# A minibinder against a Pseudomonadota toxin

The binder covered a helical face and an adjoining strand near the N terminus of its target, a toxin from Pseudomonadota (possibly one domain of it). This surface offered a hydrophobic patch bordered by glutamines and arginines.

Target sequence: MPGFRLTPDAQTDLIEIRRFTIRQWSKAQSQKYLSELQQTIRLLAETPSLGKSRPDVGPNVLSFPCSSHVIYYVVYEQQLVVFGVLHKRMVPFNHLTVREAF

Starting minibinder, 84 residues: LKKKIKAIKKKFKKMSPKEEEVAEIVAEKVDVMLEIIDVNSKKEVKQLFKSRREFAKRNGVSKKNIKKILKYVELMVADKKANQ

Predicted starting complex, target first:
């Protein structure tokens, strides 16, 4: 089974998402939202081609939307590597070009 | 399990302010990671424990208080398994 990995930057993005969703909704709703992100990431690990090519962000970068966020990832050594989870209204070039994706 | 988790979190309040801050950062990360990792995978759970132990140690938490933080992680993993 293909696996996935979250970079430290992507883990930080998820922590920020948890903080925001707890403030806006509740701990229970935040948990549900994170679970939906995880389910989407597992789907992408099985079928990485579902994402849209994002050469504006970097070589071999793919993106896939999930609710109000966009998952940014690459396939490296047969593993899905998520290096960003940004709100859909953010400009990805401004936030992702300094990140390591491996 | 919920009562034990509440009791161990109460012990975080008895740590120094700096150690309590580190413990709360660990708790926050664990909450996120338990939604992401496979709690039935020995490898992934072991990696979570190792990661949080090293983080607390790097940030100057005493051995005694690291044990309390890792007990929290243990209970949270057990709680996640029980509710699947």
């Amino acid at each position: 089974m293909p696996g996935f990995r979250l970079t430290p930057d992507a883990q930080t993005d998820l922590i920020e998402i948890r903080r925001f969703t707890i403030r806006q909704w509740s701990k229970a709703q935040s948990q549900k939202y994170l679970s939906e992100l995880q389910q989407t990431i597992r789907l992408l690990a099985e079928t990485p081609s579902l994402g849209k090519s994002r050469p504006d962000v970097g070589p071999n970068v793919l993106s896939f939307p999930c609710s109000s966020h966009v998952i940014y990832y690459v396939v490296y050594e047969q593993q899905l590597v998520v290096f960003g989870v940004l709100h859909k209204r953010m400009v990805p070039f401004n936030h992702l070009t300094v990140r390591e994706a491996f | 399990l919920k009562k034990k988790i509440k009791a161990i979190k109460k012990k975080f309040k008895k740590m120094s302010p700096k150690e309590e801050e580190v413990a709360e950062i660990v708790a926050e990360k664990v909450d996120v990671m338990l939604e992401i990792i496979d709690v039935n995978s020995k490898k992934e759970v072991k990696q979570l424990f190792k990661s949080r132990r090293e983080f607390a140690k790097r940030n100057g938490v005493s051995k005694k208080n690291i044990k309390k933080i890792l007990k929290y992680v243990e209970l949270m993993v057990a709680d996640k398994k029980a509710n699947q």

All structures and binding effects here came from computation and would need checking at the bench.

At the start, binder helix 2 laid Val32 and Ile36 against the patch formed by target Phe4, Leu6, Leu14 and Ile15. Each mutant was made from the parent sequence, meaning the best design up to that point.

## The arginine border and helix 3

The first mutant combined p.Glu28Asp and p.Ile37Phe. Binder Glu28, in helix 2, had rested on target Ile15 and formed salt bridges with Arg18 and Arg19, while loop residue Ile37 had grazed target Arg42. The predicted effect was negative, and no reliable pose emerged. The shorter aspartate may have reached the arginines poorly, though the bulky phenylalanine could also have been responsible.

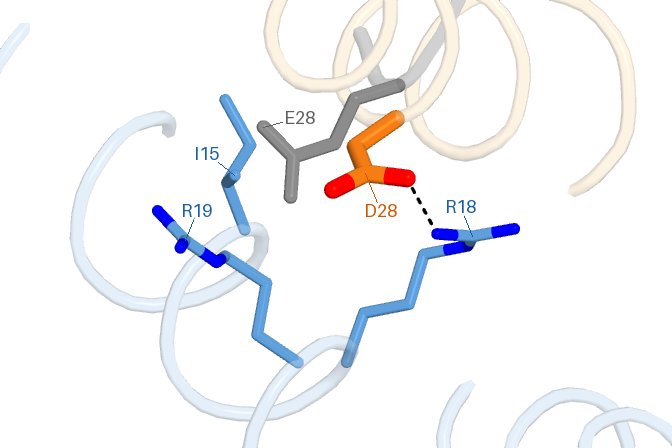
The p.Glu28Asp site, with the old side chain gray, the new one orange, and target Ile15, Arg18 and Arg19 blue. The close-ups each come from a single predicted structure, whose polar contacts are dashed; the discussion ignores those that don't recur across predictions.

The replacements p.Ser41Asp, in the binder's loop, and p.Ser51Glu, in helix 3, changed serines that had made no lasting contact with the target. By the model, this mutant was far more likely to bind, and it became the parent sequence. Glu51 hydrogen-bonded to target Gln11 as binder Lys29 stopped doing so, while Asp41 found no partner. Binder Val32 and Met33 gained packing on target Leu34 and Leu6, respectively, and Glu28 lost its bridge to target Arg18. Glutamate's reach may have helped engage helix 3, but neither replacement was tested alone.

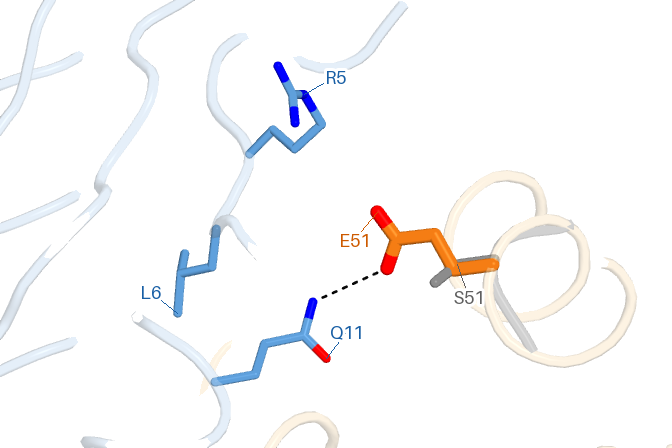
The p.Ser51Glu site with target Arg5, Leu6 and Gln11, the old binder laid onto the new pose.

## Helix 2 and the adjoining loop

In helix 2, p.Asp31Ser was paired with p.Ile36Val. Asp31 had only brushed target Arg18, whereas Ile36 had packed against target Phe4, Leu14 and Gln38, with backbone hydrogen bonds to Gln38 and Arg42. The predicted effect was strongly negative, leaving the binder's placement uncertain. Valine may have underfilled the patch, and removing a negative charge near Arg18 may also have mattered.

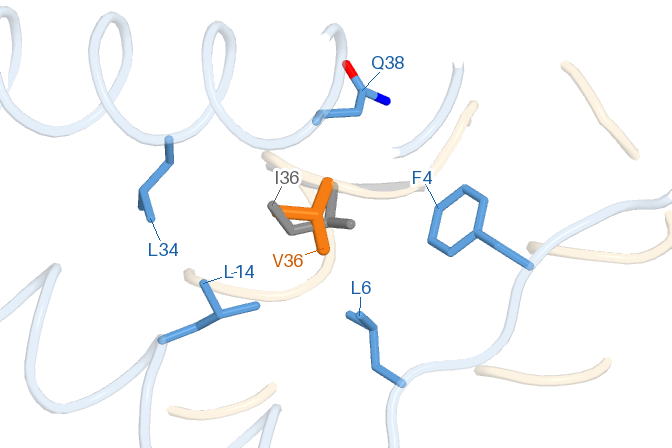
The p.Ile36Val site among target Phe4, Leu6, Leu14, Leu34 and Gln38.

With p.Lys29Met, helix 2 gave up a lysine that had lightly touched target Pro8, Gln11 and Ile15. The mutant was less likely to bind, by the model. Methionine only skimmed Ile15, and the recently gained packing on target Leu34 and Leu6 disappeared, although binder Asp31 formed a salt bridge with target Arg18. A hydrophobic side chain apparently offered little at this edge.

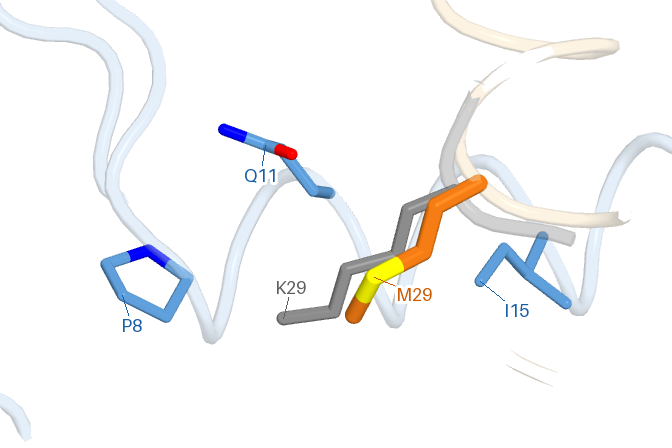
The p.Lys29Met site beside target Pro8, Gln11 and Ile15.

In the binder's loop, p.Asp38Leu replaced an aspartate in marginal contact with target Arg42. Its predicted effect was large and negative. Leucine did pack against Arg42, but binder Glu51 lost its hydrogen bond to target Gln11, and binder Gln47 left target Pro2. The aspartate may have supported a loop shape that positioned helix 3.

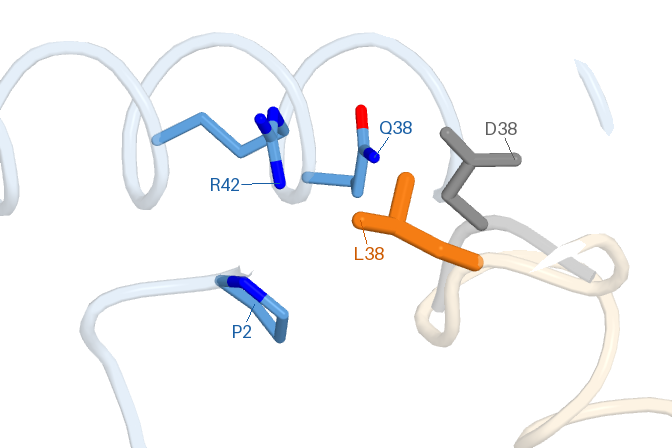
The p.Asp38Leu site with target Pro2, Gln38 and Arg42.

The replacement p.Lys29Glu reversed the charge of the binder lysine lying loosely against target Pro8, Gln11 and Ile15. Binding became far less likely, by the model. Glutamate packed on Ile15, but binder Ile36 lost its backbone hydrogen bond to target Gln38, and binder Glu44 left target Pro2. Together with the methionine result, this suggested that positive charge was useful here, though no salt bridge to the target explained why.

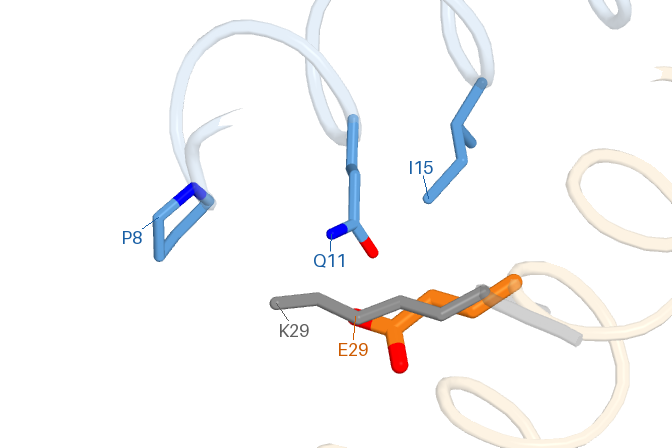
The p.Lys29Glu site beside target Pro8, Gln11 and Ile15.

## Helix 3 and the target's N-terminal segment

In helix 3, p.Arg52Lys exchanged an arginine that had hydrogen-bonded to target Gln11. The predicted effect was strongly positive, and the replacement joined Asp41 and Glu51 in the parent sequence. Lysine kept the bond to Gln11, while binder Glu51 lost its own. Binder Gln47 gained a hydrogen bond to the backbone of target Phe4 and packing on Arg5, and binder Lys29 settled against Gln11. The slimmer lysine may have let helix 3 sit better along the target strand.

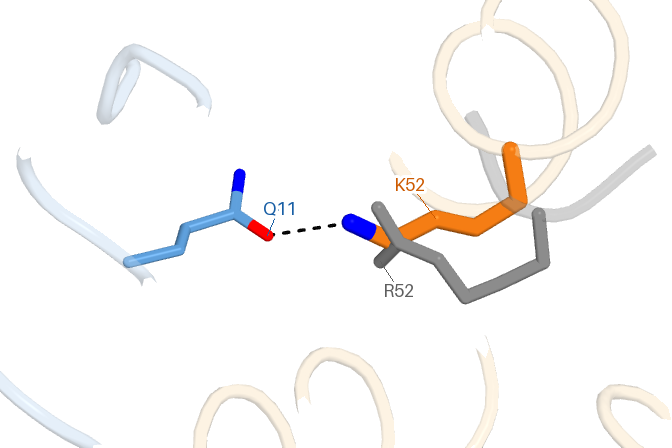
The p.Arg52Lys site facing target Gln11.

The next mutant carried p.Gln47Lys and p.Glu51Ala. Binder Gln47 had lain against target Pro2 and Arg5 and hydrogen-bonded to Gln79 and the Phe4 backbone, and binder Glu51 had also leaned on Arg5. The model rated this pair much less likely to bind and gave no dependable pose. Both replacements made the binder more positive near Arg5, so repulsion was plausible, as was the loss of glutamine's hydrogen bonds.

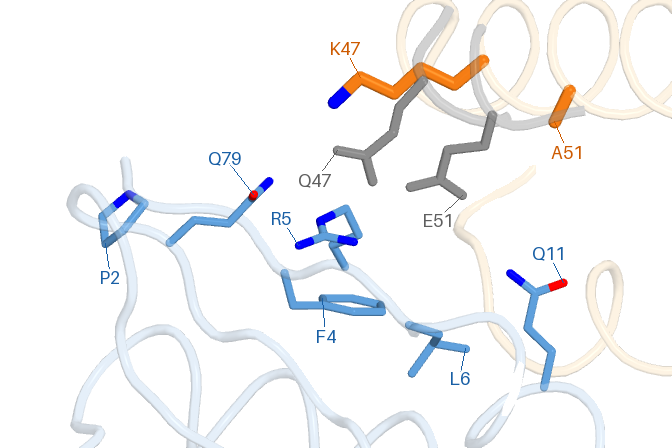
The p.Gln47Lys and p.Glu51Ala sites with target Pro2, Phe4, Arg5, Leu6, Gln11 and Gln79.

## The hydrophobic patch and its rim

At the middle of the binder's helix 2 contact, p.Val32Lys replaced a valine nestled against target Leu14, Ile15 and Arg18. The predicted effect was sharply negative, and the binder could not be placed with confidence. Burying a positive charge among hydrophobic residues, next to an arginine, was probably costly.

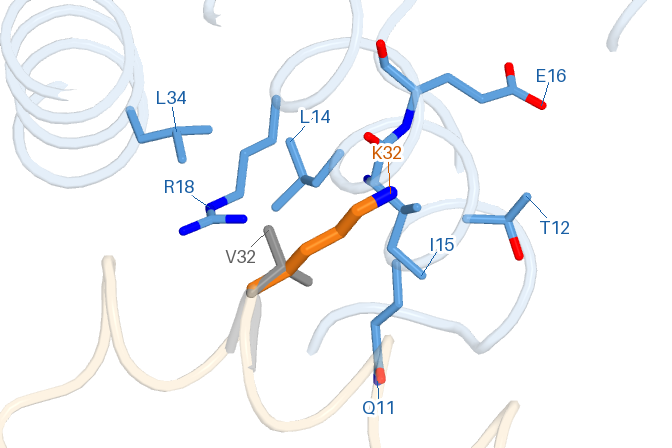
The p.Val32Lys mutant laid onto the parent's pose, near target Leu14, Ile15, Arg18 and Leu34.

In helix 3, p.Phe55Met removed an aromatic ring that had rested on target Pro8. By the model, binding was about as likely as before, and the parent sequence kept phenylalanine. Methionine made no persistent target contact, suggesting that the packing on Pro8 contributed little.

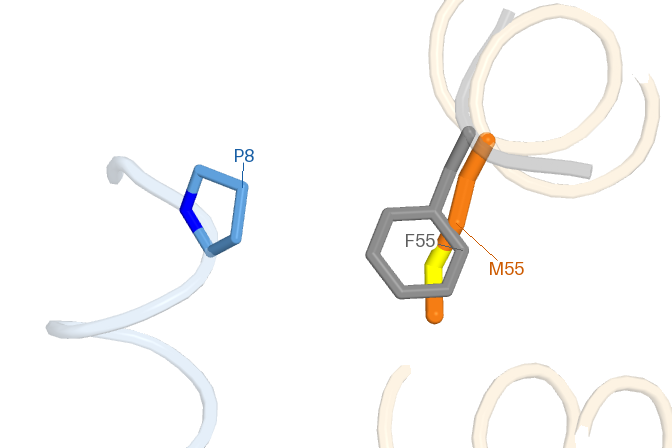
The p.Phe55Met site beside target Pro8.

The replacements p.Glu28Phe and p.Lys29Leu altered neighbours in helix 2. Both old residues had touched target Ile15, with Glu28 also bridging to target Arg19 and Lys29 contacting target Gln11. This mutant was far less likely to bind in the model, which found no convincing arrangement. Hydrophobic side chains could not supply the salt bridge and may have suited this polar rim poorly.

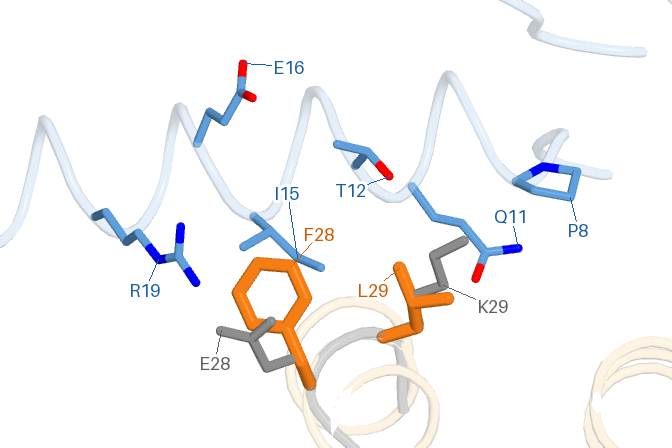
The p.Glu28Phe and p.Lys29Leu mutant laid onto the parent's pose, near target Pro8, Gln11, Ile15 and Arg19.

The loop replacement p.Asp38Glu lengthened the binder aspartate that had grazed target Arg42. The predicted effect was strongly negative. Glutamate likewise only grazed Arg42, while binder Lys29, Lys43 and Glu44 lost packing on target Gln11, Pro2 and Phe4, respectively. Since leucine had also fared poorly, the loop may have needed aspartate's particular short, polar shape.

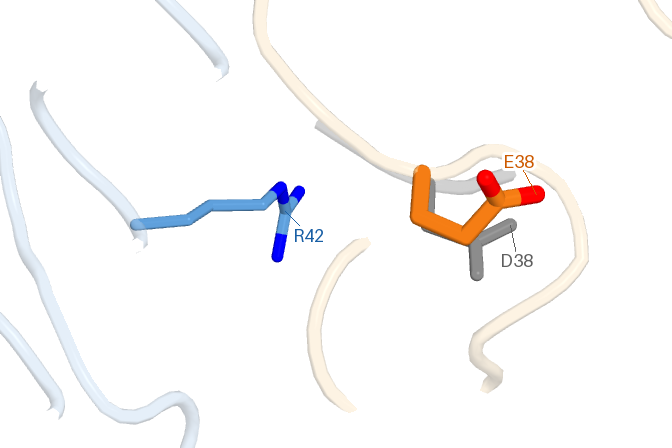
The p.Asp38Glu site beside target Arg42.

## Across both helices

Another mutant joined p.Val32Ile with p.Glu44Met. Binder Val32 had contacted target Leu14, Ile15 and Arg18, while Glu44, in helix 3, had packed on target Pro2 and Phe4 and formed a salt bridge with Arg42. By the model, binding was much less likely. Isoleucine kept valine's contacts and added target Leu34 and a backbone hydrogen bond to Gln38, but methionine retained only Phe4. The lost salt bridge may have outweighed those gains, although the two effects were not separated.

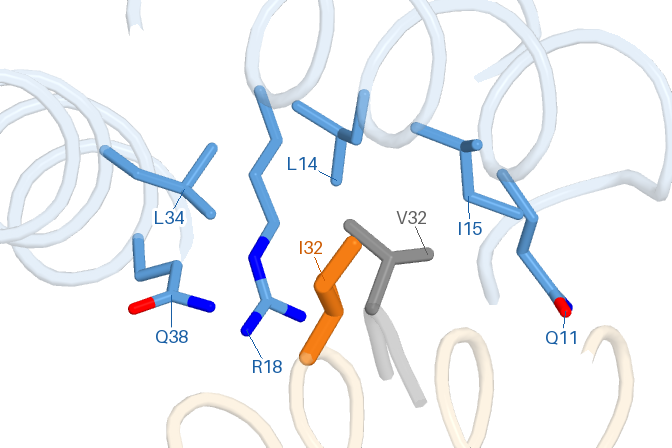
The p.Val32Ile site among target Gln11, Leu14, Ile15, Arg18, Leu34 and Gln38.

On its own, p.Gln47Thr shortened the binder residue that had reached target Pro2, Arg5, Gln79 and the Phe4 backbone. A large negative effect was predicted. Threonine held no stable target contact, and binder Met33, Lys43 and Glu44 lost packing on target Leu6, Pro2 and Phe4, respectively. Glutamine's long reach and amide group probably anchored the binder along this strand.

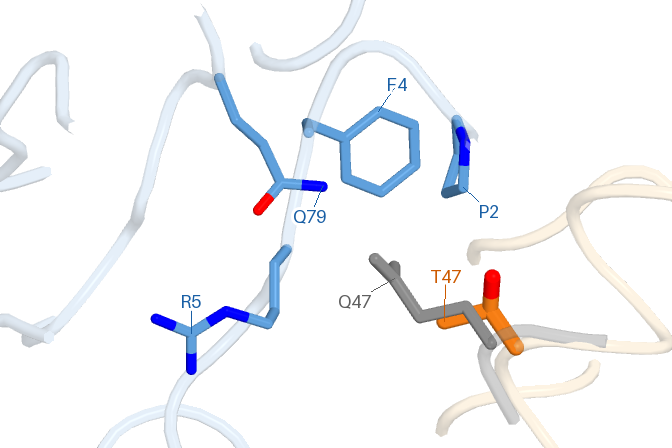
The p.Gln47Thr site with target Pro2, Phe4, Arg5 and Gln79.

Aromatic side chains entered both binder helices with p.Glu28Tyr and p.Lys43Trp. Glu28 had touched target Ile15 and paired with Arg19, and Lys43 had lain on target Pro2. The predicted effect was heavily negative, with no trustworthy pose. Either the missing charge pair or the added bulk could have been responsible.

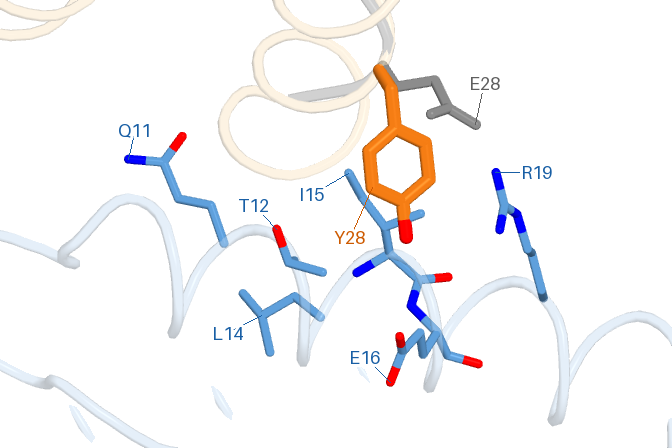
The p.Glu28Tyr site laid onto the parent's pose, near target Gln11, Ile15, Glu16 and Arg19.

The combination of p.Glu28Phe and p.Gln47Lys changed the binder's salt-bridge partner for target Arg19 and its hydrogen-bond partner for target Phe4 and Gln79. The model judged this mutant far less likely to bind and left its position unresolved. Both helices may have lost polar anchors, but neither replacement was ever tested alone.

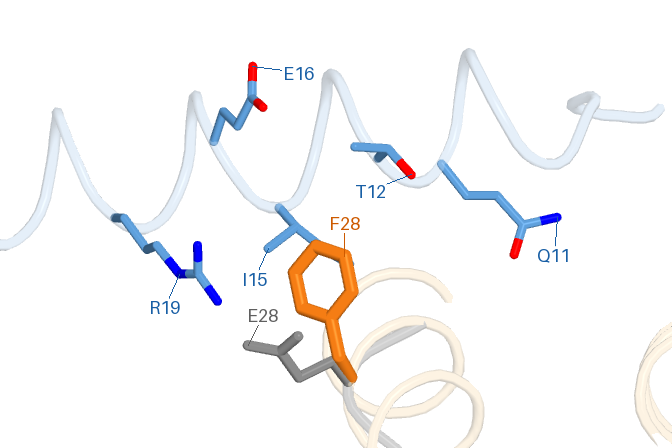
The p.Glu28Phe site laid onto the parent's pose, near target Gln11, Ile15, Glu16 and Arg19.

In helix 2, p.Val32Ala accompanied p.Met33Asn. Val32 had covered target Leu14, Ile15 and Arg18, and Met33 had rested on target Leu6 and Gln11. The predicted effect was strongly negative, and no clear binding mode emerged. A smaller residue beside a polar one probably left the hydrophobic patch poorly covered.

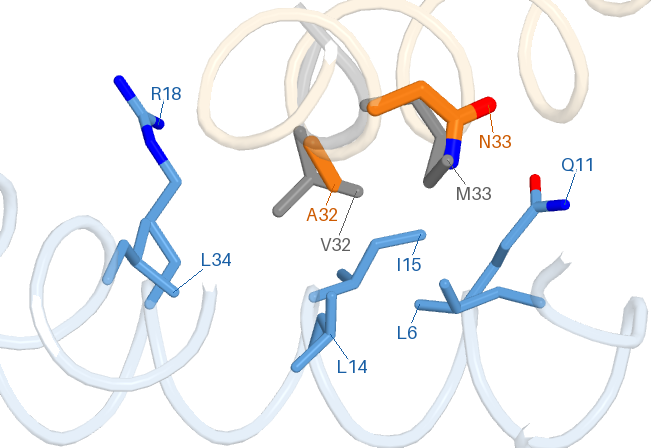
The p.Val32Ala and p.Met33Asn mutant laid onto the parent's pose, near target Leu6, Gln11, Leu14, Ile15 and Arg18.

## The whole interface

The best design carried p.Ser41Asp, p.Ser51Glu and p.Arg52Lys. By the model, it was far more likely to bind than the starting minibinder, and its interface was predicted with confidence.

Final sequence: LKKKIKAIKKKFKKMSPKEEEVAEIVAEKVDVMLEIIDVNDKKEVKQLFKEKREFAKRNGVSKKNIKKILKYVELMVADKKANQ

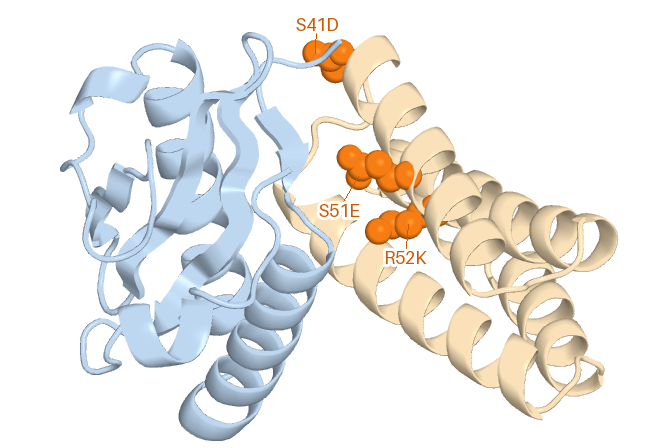
The final complex, with the target pale blue, the binder pale orange, and the side chains from p.Ser41Asp, p.Ser51Glu and p.Arg52Lys as orange spheres.

The predictions favored a binder that covered the target's hydrophobic patch with nonpolar side chains, here Val32, Met33 and Ile36, and held the neighbouring strand through a long amide, Gln47. They preferred lysine at binder positions 29 and 52, beside target Gln11, and aspartate at loop position 38. Binder Asp41 and Glu51 were favored as a pair. Glutamates at binder positions 28 and 44, facing target Arg19 and Arg42, also appeared useful, although that evidence, like the evidence for Met33 and Ile36, came only from double mutants. Binder position 55 tolerated methionine.

The predictions disfavored putting a positive charge into the hydrophobic patch, shortening Gln47, and trading the binder's charged rim residues for hydrophobic ones. They also argued against treating light contacts as free positions, since every replacement tried at binder Lys29 or Asp38 had a negative predicted effect.